Mutating a minibinder against the molybdopterin synthase catalytic subunit

Target, the gammaproteobacterial molybdopterin synthase catalytic subunit: MEIQLSETPFDPYALLRDFEREPDHLRAHFGAASLFIGTMRDFNEGEAVESLWLEHYPRMTEHELQRIAQEVQQSAPFKRGLIVHRVGHIVPGETIVLIGTWSCHRAEAITATSRMIEALKHRAPFWKKEQRGTKSHWVESNTSGSGINVASKPVKT

Starting binder, 76 residues: MPPVLLVWRSKRSRETTKRHVNALLAFVEAELGEEDLGKVQVNYDPERNIVTIYVAGDVDPEFVRAARFVEERLLQ

The site centres on the target's Met60 and its Pro125–Phe126–Trp127 stretch, bordered by Tyr57, His63 and the charged Glu55, Arg59, Arg67 and Glu140. The binder covers it with helices 1 and 3 and a loop. All structures and binding effects here are computer predictions, not measurements. Each variant is built on and compared with the baseline, the best design so far.

The first variant combines A23L, L24I and F69Y. The original residues rest on the target's Pro125, Met60 and His56/Tyr57, respectively. It ranks far worse, with no reliable binding pose. Leucine may be too large for the alanine's space, though simultaneous mutations leave the cause open.

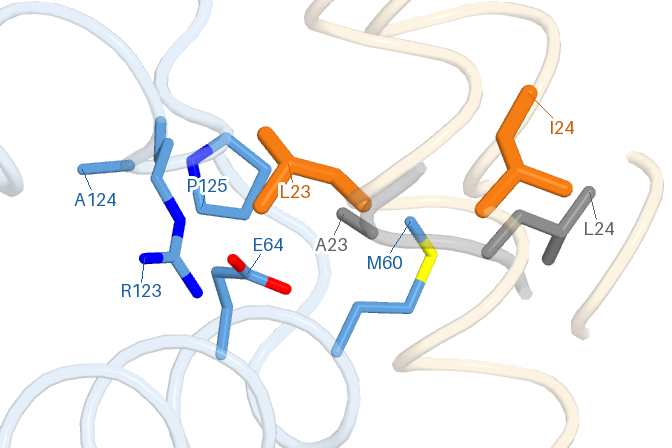
A23L and L24I overlaid on the baseline pose near the target's Met60 and Pro125, with old side chains gray, new ones orange and target residues blue. Only one of the repeated predictions is pictured each time, with dashes for its possible hydrogen bonds; only those that persist from model to model count as bonds in the text.

Next come R12G, R65L and R73Y. Binder Arg12 pairs with the target's Glu140, Arg65 grazes Tyr57, and Arg73 pairs with Glu55 while lying on Trp127. The set is predicted to be very harmful. The binder shifts, Gly12 has no stable contact, and Tyr73 keeps both target partners but offers Glu55 only a hydrogen bond. Losing two salt bridges is a plausible cause.

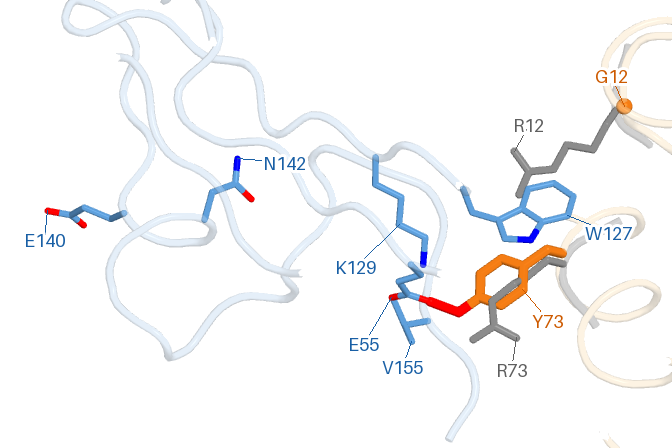
R73Y and R12G with the target's Glu55, Trp127 and Glu140.

R12Q, H20F and F69W alter the arginine paired with the target's Glu140, the histidine on its Pro125–Trp127 stretch, and the phenylalanine on its His56 and Tyr57. This variant ranks better, and all three mutations enter the baseline. Gln12 lies against the target's Trp127 and Glu140, Phe20 adds Met60 to the histidine's contacts, and Trp69 extends to Glu55 and Met60. Larger, more hydrophobic rings probably cover this nonpolar patch more fully, though the credit is shared.

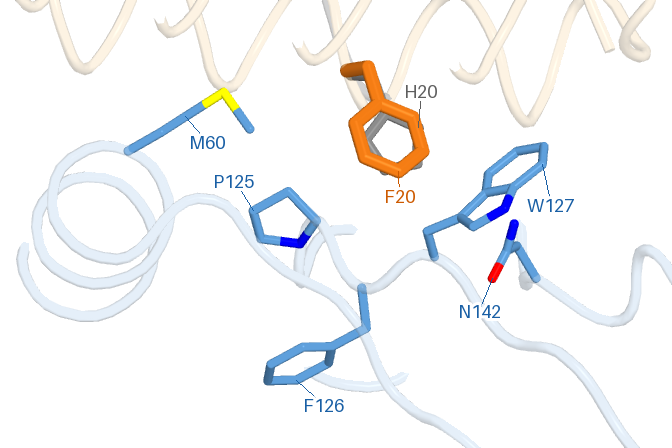
H20F with the target's Met60, Pro125, Phe126 and Trp127.

Q12K, T16E and W69F change two of those new residues, along with a threonine hydrogen-bonded to the target's Glu140. The result is a much poorer predicted binder. In a displaced pose, Lys12 disengages, Phe69 loses the target's Glu55 and Met60, and binder residues 13 and 16 no longer hydrogen-bond to Glu140. A glutamate at 16 may well repel that carboxylate.

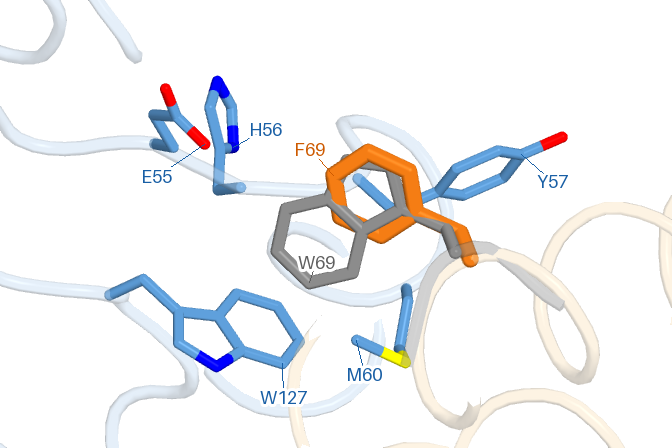
W69F with the target's Glu55, His56, Tyr57, Met60 and Trp127.

In E15S, A26Y and D60E, the outgoing glutamate skims the target's Thr143 and Ser144, the alanine meets His63 and Arg67, and the aspartate pairs with Arg59. Together they are predicted to be helpful, and all are carried forward. Binder Tyr26 keeps the alanine's partners, Ser15 makes little contact and Glu60 none that lasts, while Ala23 gains the target's Glu64. A ring could suit the flat histidine and arginine groups, but salt bridges to Arg59 and Arg67 are lost, so the contacts do not clearly explain the gain.

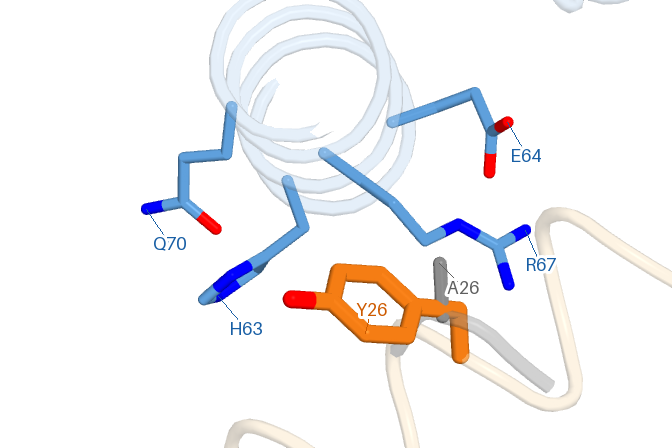
A26Y with the target's His63, Glu64 and Arg67.

T16Y, Y26W and E62F put large aromatics in place of the hydroxyl bonded to the target's Glu140, the ring on its His63 and Arg67, and the carboxylate holding its Tyr57 and Arg59. The variant ranks far worse and cannot be placed with confidence. Added bulk and lost polar bonds are both suspects.

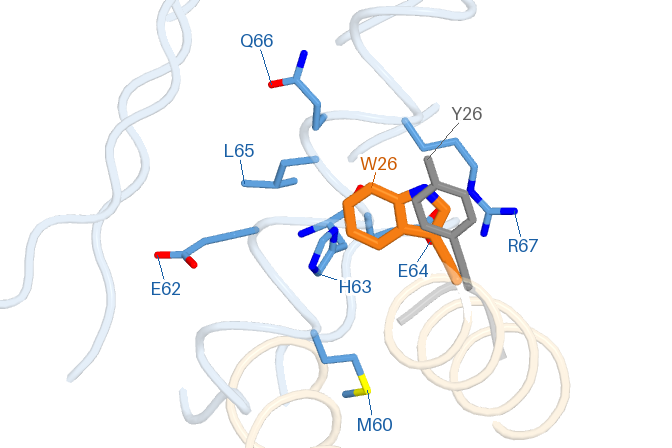
Y26W overlaid on the baseline pose near the target's His63 and Arg67.

Q12R, Y26A and A66V replace residues lying on the target's Trp127, His63/Arg67 and Tyr57, respectively. This is a poorer predicted binder. Arg12 reaches the target's Trp138 and the backbone of Lys128 and Val139, but the pose moves, Ala26 misses His63, and binder Arg19 and Phe20 both leave Pro125. New contacts at the rim seemingly do not make up for looser central packing.

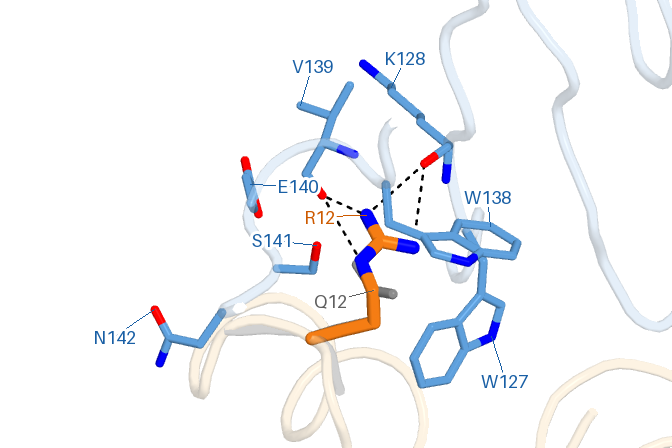
Q12R with the target's Trp127, Lys128, Trp138 and Val139.

A23V, A66K and Q76A affect an alanine tucked against the target's Met60, Glu64 and Pro125, another on its Tyr57, and the terminal glutamine on its Trp127. The prediction is that they are very harmful, and no credible pose emerges. Either alanine site may lack room, and lysine would also bring positive charge near the target's Arg59.

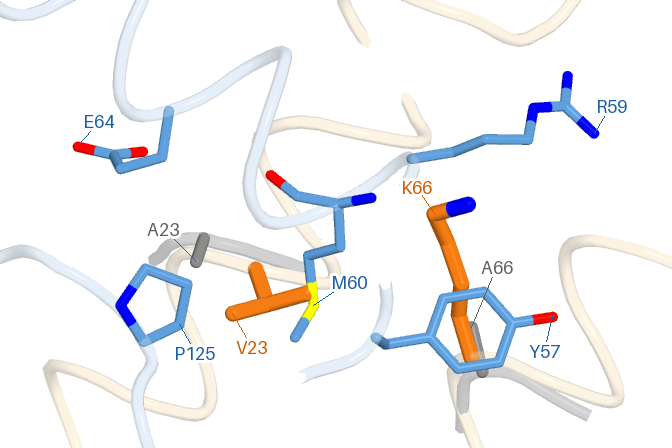
A23V and A66K overlaid on the baseline pose near the target's Tyr57, Arg59, Met60 and Pro125.

With S13P, A66L and R73Q, the binder swaps a serine bonded to the target's Glu140, the alanine on Tyr57, and the arginine spanning Glu55 and Trp127. It ranks far below the baseline. The pose shifts, Pro13 touches Glu140 without a hydrogen bond, Leu66 finds no new partner, and Gln73 only brushes the target's Glu55 and Lys129. Glutamine probably lacks the charge and reach needed there.

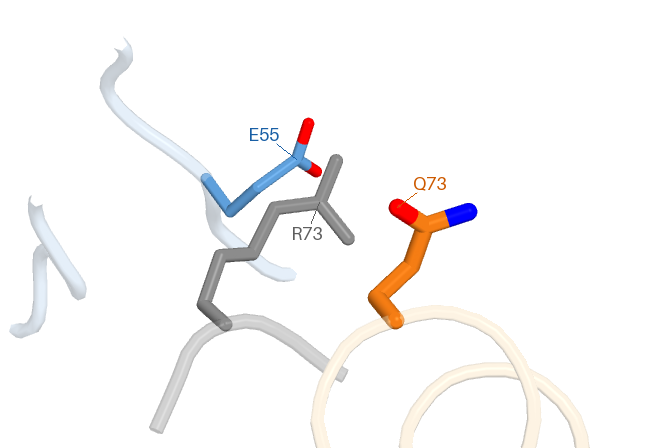
R73Q with the target's Glu55.

S13D, E62L and V70I change the binder's links to the target's Glu140, Tyr57/Arg59 and Met60, respectively. The outcome is a far poorer predicted binder with no dependable pose. Aspartate would set one acid against another, and leucine cannot reproduce the glutamate's hydrogen bond or salt bridge.

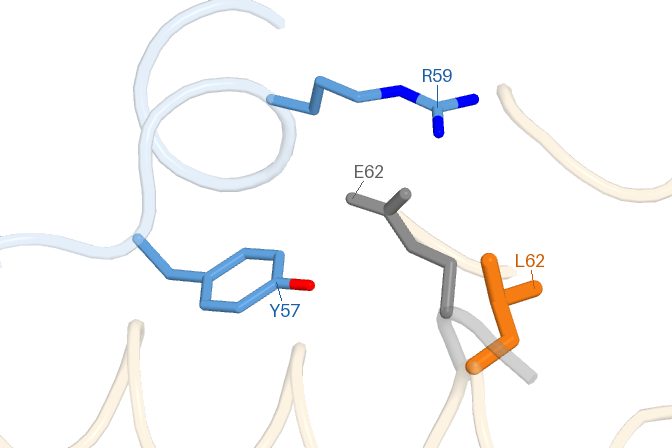
E62L overlaid on the baseline pose near the target's Tyr57 and Arg59.

Q12V, F20V and Y26Q shrink the side chains on the target's Trp127, Pro125–Trp127 stretch and His63/Arg67. This variant ranks much worse. As the binder moves, Val20 retains only the target's Trp127 and Gln26 only Arg67, while binder Arg19 loses Lys121, Ala124 and Pro125. Valine seems too small to fill the phenylalanine's place.

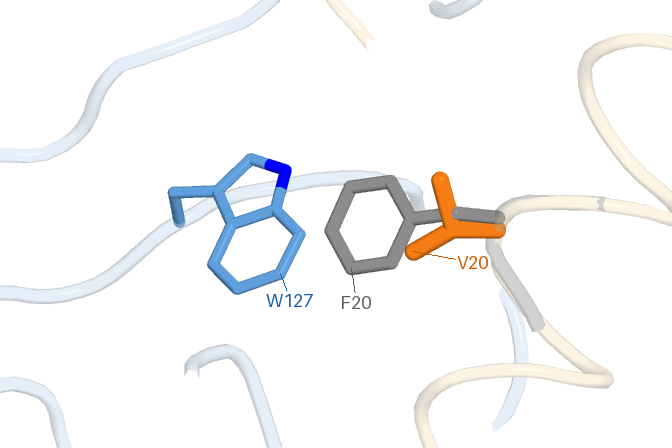
F20V with the target's Trp127.

S15K, T16V and R73N replace a serine just touching the target's Asn142, the threonine bonded to Glu140, and the arginine paired with Glu55. They are predicted to be very harmful, leaving the pose unresolved. Valine has threonine's shape without its hydroxyl, and asparagine is short and neutral, so both acids may go unpartnered.

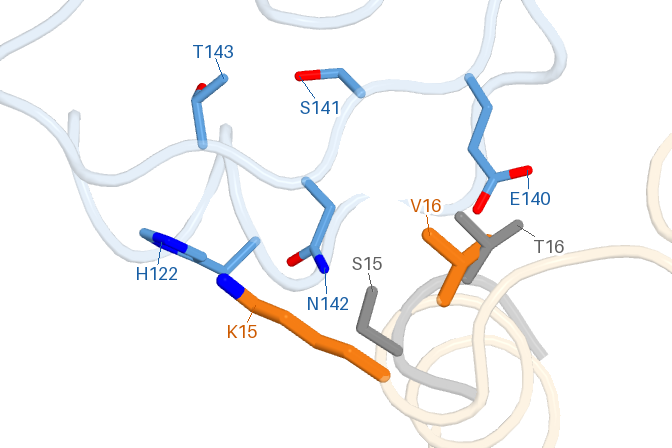
T16V and S15K overlaid on the baseline pose near the target's Glu140 and Asn142.

N22D, Y26A and E31Q involve an asparagine grazing the target's Glu64 and Arg67, the tyrosine on His63 and Arg67, and a glutamate bonded to Arg59 and His63. The combination is predicted to be harmless, ranking about level, and the baseline stands. Gln31 still hydrogen-bonds to the target's Arg59, Ala26 touches Arg67 and bonds to His63 through its backbone, and Asp22 stays marginal. Neither the ring at 26 nor the charge at 31 appears essential in this setting.

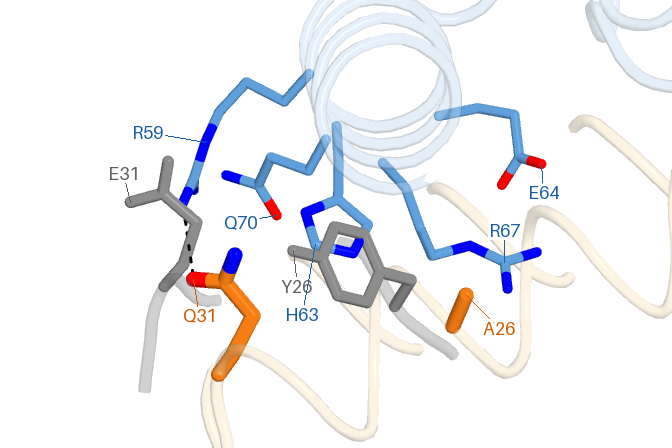
Y26A and E31Q with the target's Arg59, His63 and Arg67.

Q12K, A23Y and E31G alter the glutamine on the target's Trp127, the alanine among Met60, Glu64 and Pro125, and the glutamate on Arg59 and His63. The variant ranks far worse, without a trustworthy pose. Tyrosine probably cannot fit at 23, and glycine removes the side-chain bonds at 31 and may weaken the helix.

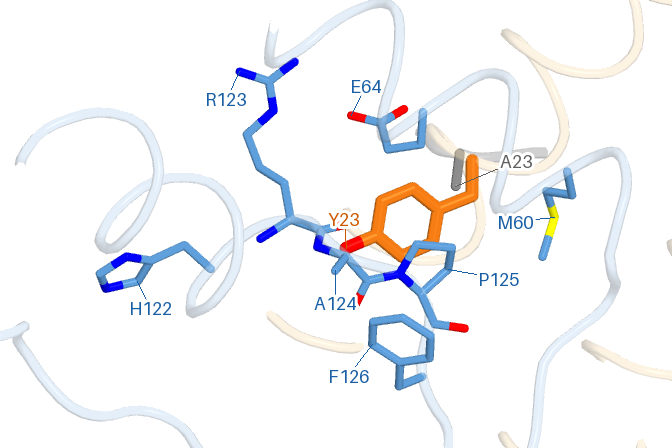
A23Y overlaid on the baseline pose near the target's Met60, Glu64 and Pro125.

Q12R, S15E and W69F restore starting residues at positions now touching the target's Trp127, Asn142 (lightly), and Glu55–Tyr57 plus Met60. This gives a poorer predicted binder. Arg12 regains its salt bridge to the target's Glu140, but Phe69 misses Glu55, and in the shifted pose binder Glu62 loses its bond to Tyr57 and Arg19 leaves Pro125. The broader tryptophan may help seat the binder.

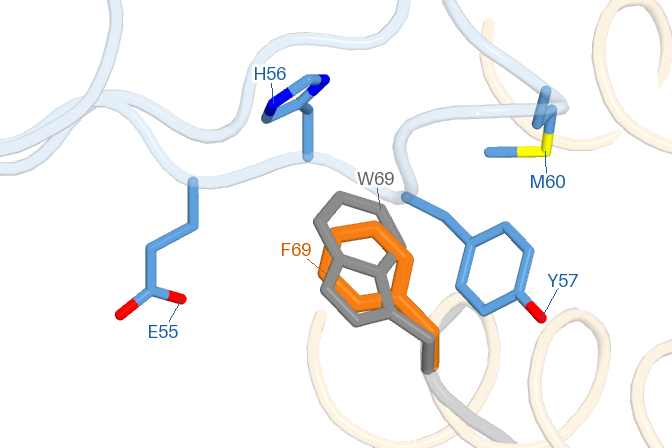
W69F with the target's Glu55, His56, Tyr57 and Met60.

F20I, F27D and Q76Y replace the ring on the target's Pro125–Trp127 stretch, the ring across its Tyr57, Arg59, Met60 and His63, and the glutamine on its Trp127. The predicted effect is very harmful, and the binder finds no convincing placement. Two central rings are gone, and aspartate would put a charge against Met60.

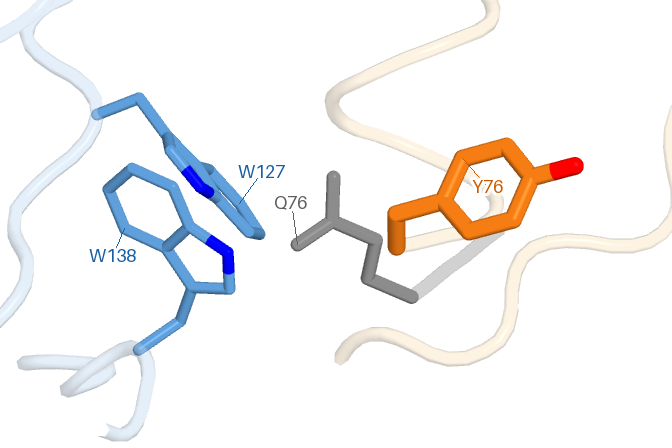
Q76Y overlaid on the baseline pose near the target's Trp127 and Trp138.

F20I, F27M and R73P exchange the same two rings, this time both for hydrophobic side chains, along with the arginine on the target's Glu55 and Trp127. The design ranks far worse, again with no reliable pose. Hydrophobicity may not substitute for aromatic shape, although proline, which removes a salt bridge and distorts helices, could suffice as the cause.

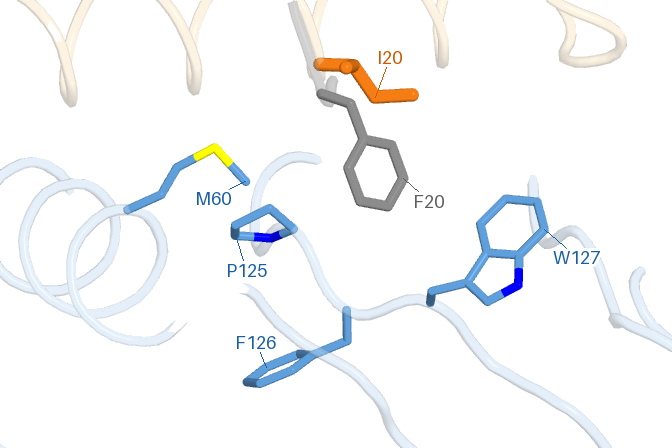
F20I overlaid on the baseline pose near the target's Met60, Pro125, Phe126 and Trp127.

S13R, A23S and E31R change the serine bonded to the target's Glu140, the alanine against Met60, Glu64 and Pro125, and the glutamate paired with Arg59. This is a much poorer predicted binder whose pose is uncertain. Arg31 would face a like charge, and serine, though small, brings a hydroxyl into a largely nonpolar spot.

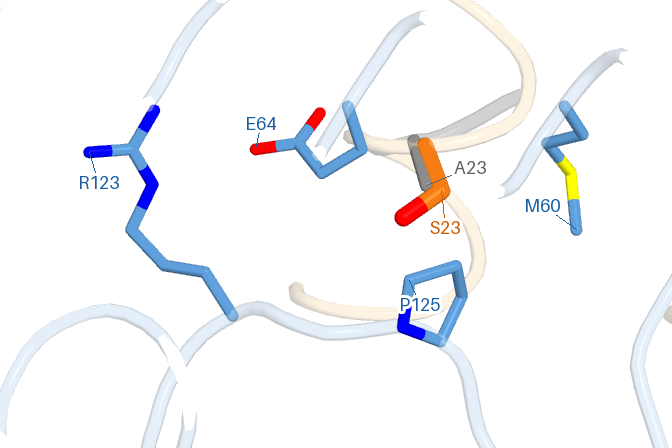
A23S overlaid on the baseline pose near the target's Met60, Glu64 and Pro125.

The best design overall carries R12Q, E15S, H20F, A26Y, D60E and F69W. It ranks far better than the start, and its interface is modelled with confidence.

Final binder: MPPVLLVWRSKQSRSTTKRFVNALLYFVEAELGEEDLGKVQVNYDPERNIVTIYVAGDVEPEFVRAARWVEERLLQ

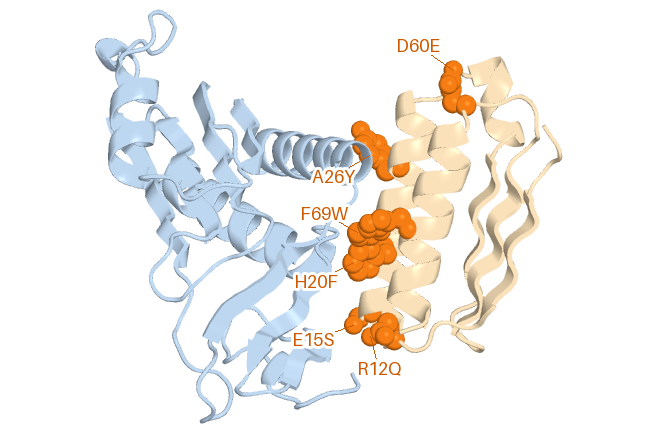
The final complex, with the target pale blue, the binder pale orange and the mutated side chains as orange spheres.

Since mutations always came in groups, single-position preferences are inferences. The predictions favor an aromatic centre on the binder, with Phe20 on the target's Pro125–Trp127 stretch and Phe27 and Trp69 over its Tyr57 and Met60, backed by Leu24 and Val70 on Met60. Binder positions 23 and 66 do best as alanine, as every variant enlarging either ranks worse.

Around that centre, they favor matched polar partners: binder Arg73 for the target's Glu55, Glu62 for Tyr57 and Arg59, glutamate or glutamine at 31 for Arg59, and the small hydroxyls of Ser13 and Thr16 for Glu140. Binder Arg19, never mutated, holds the target's backbone from Lys121 to Ala124, and Gln12 rests on Trp127. Position 26 can take tyrosine or, in one combination, alanine. The changes to avoid are shrinking the central rings, crowding the alanine sites, removing those polar partners, and placing acids beside the target's Glu140 or bases beside its Arg59.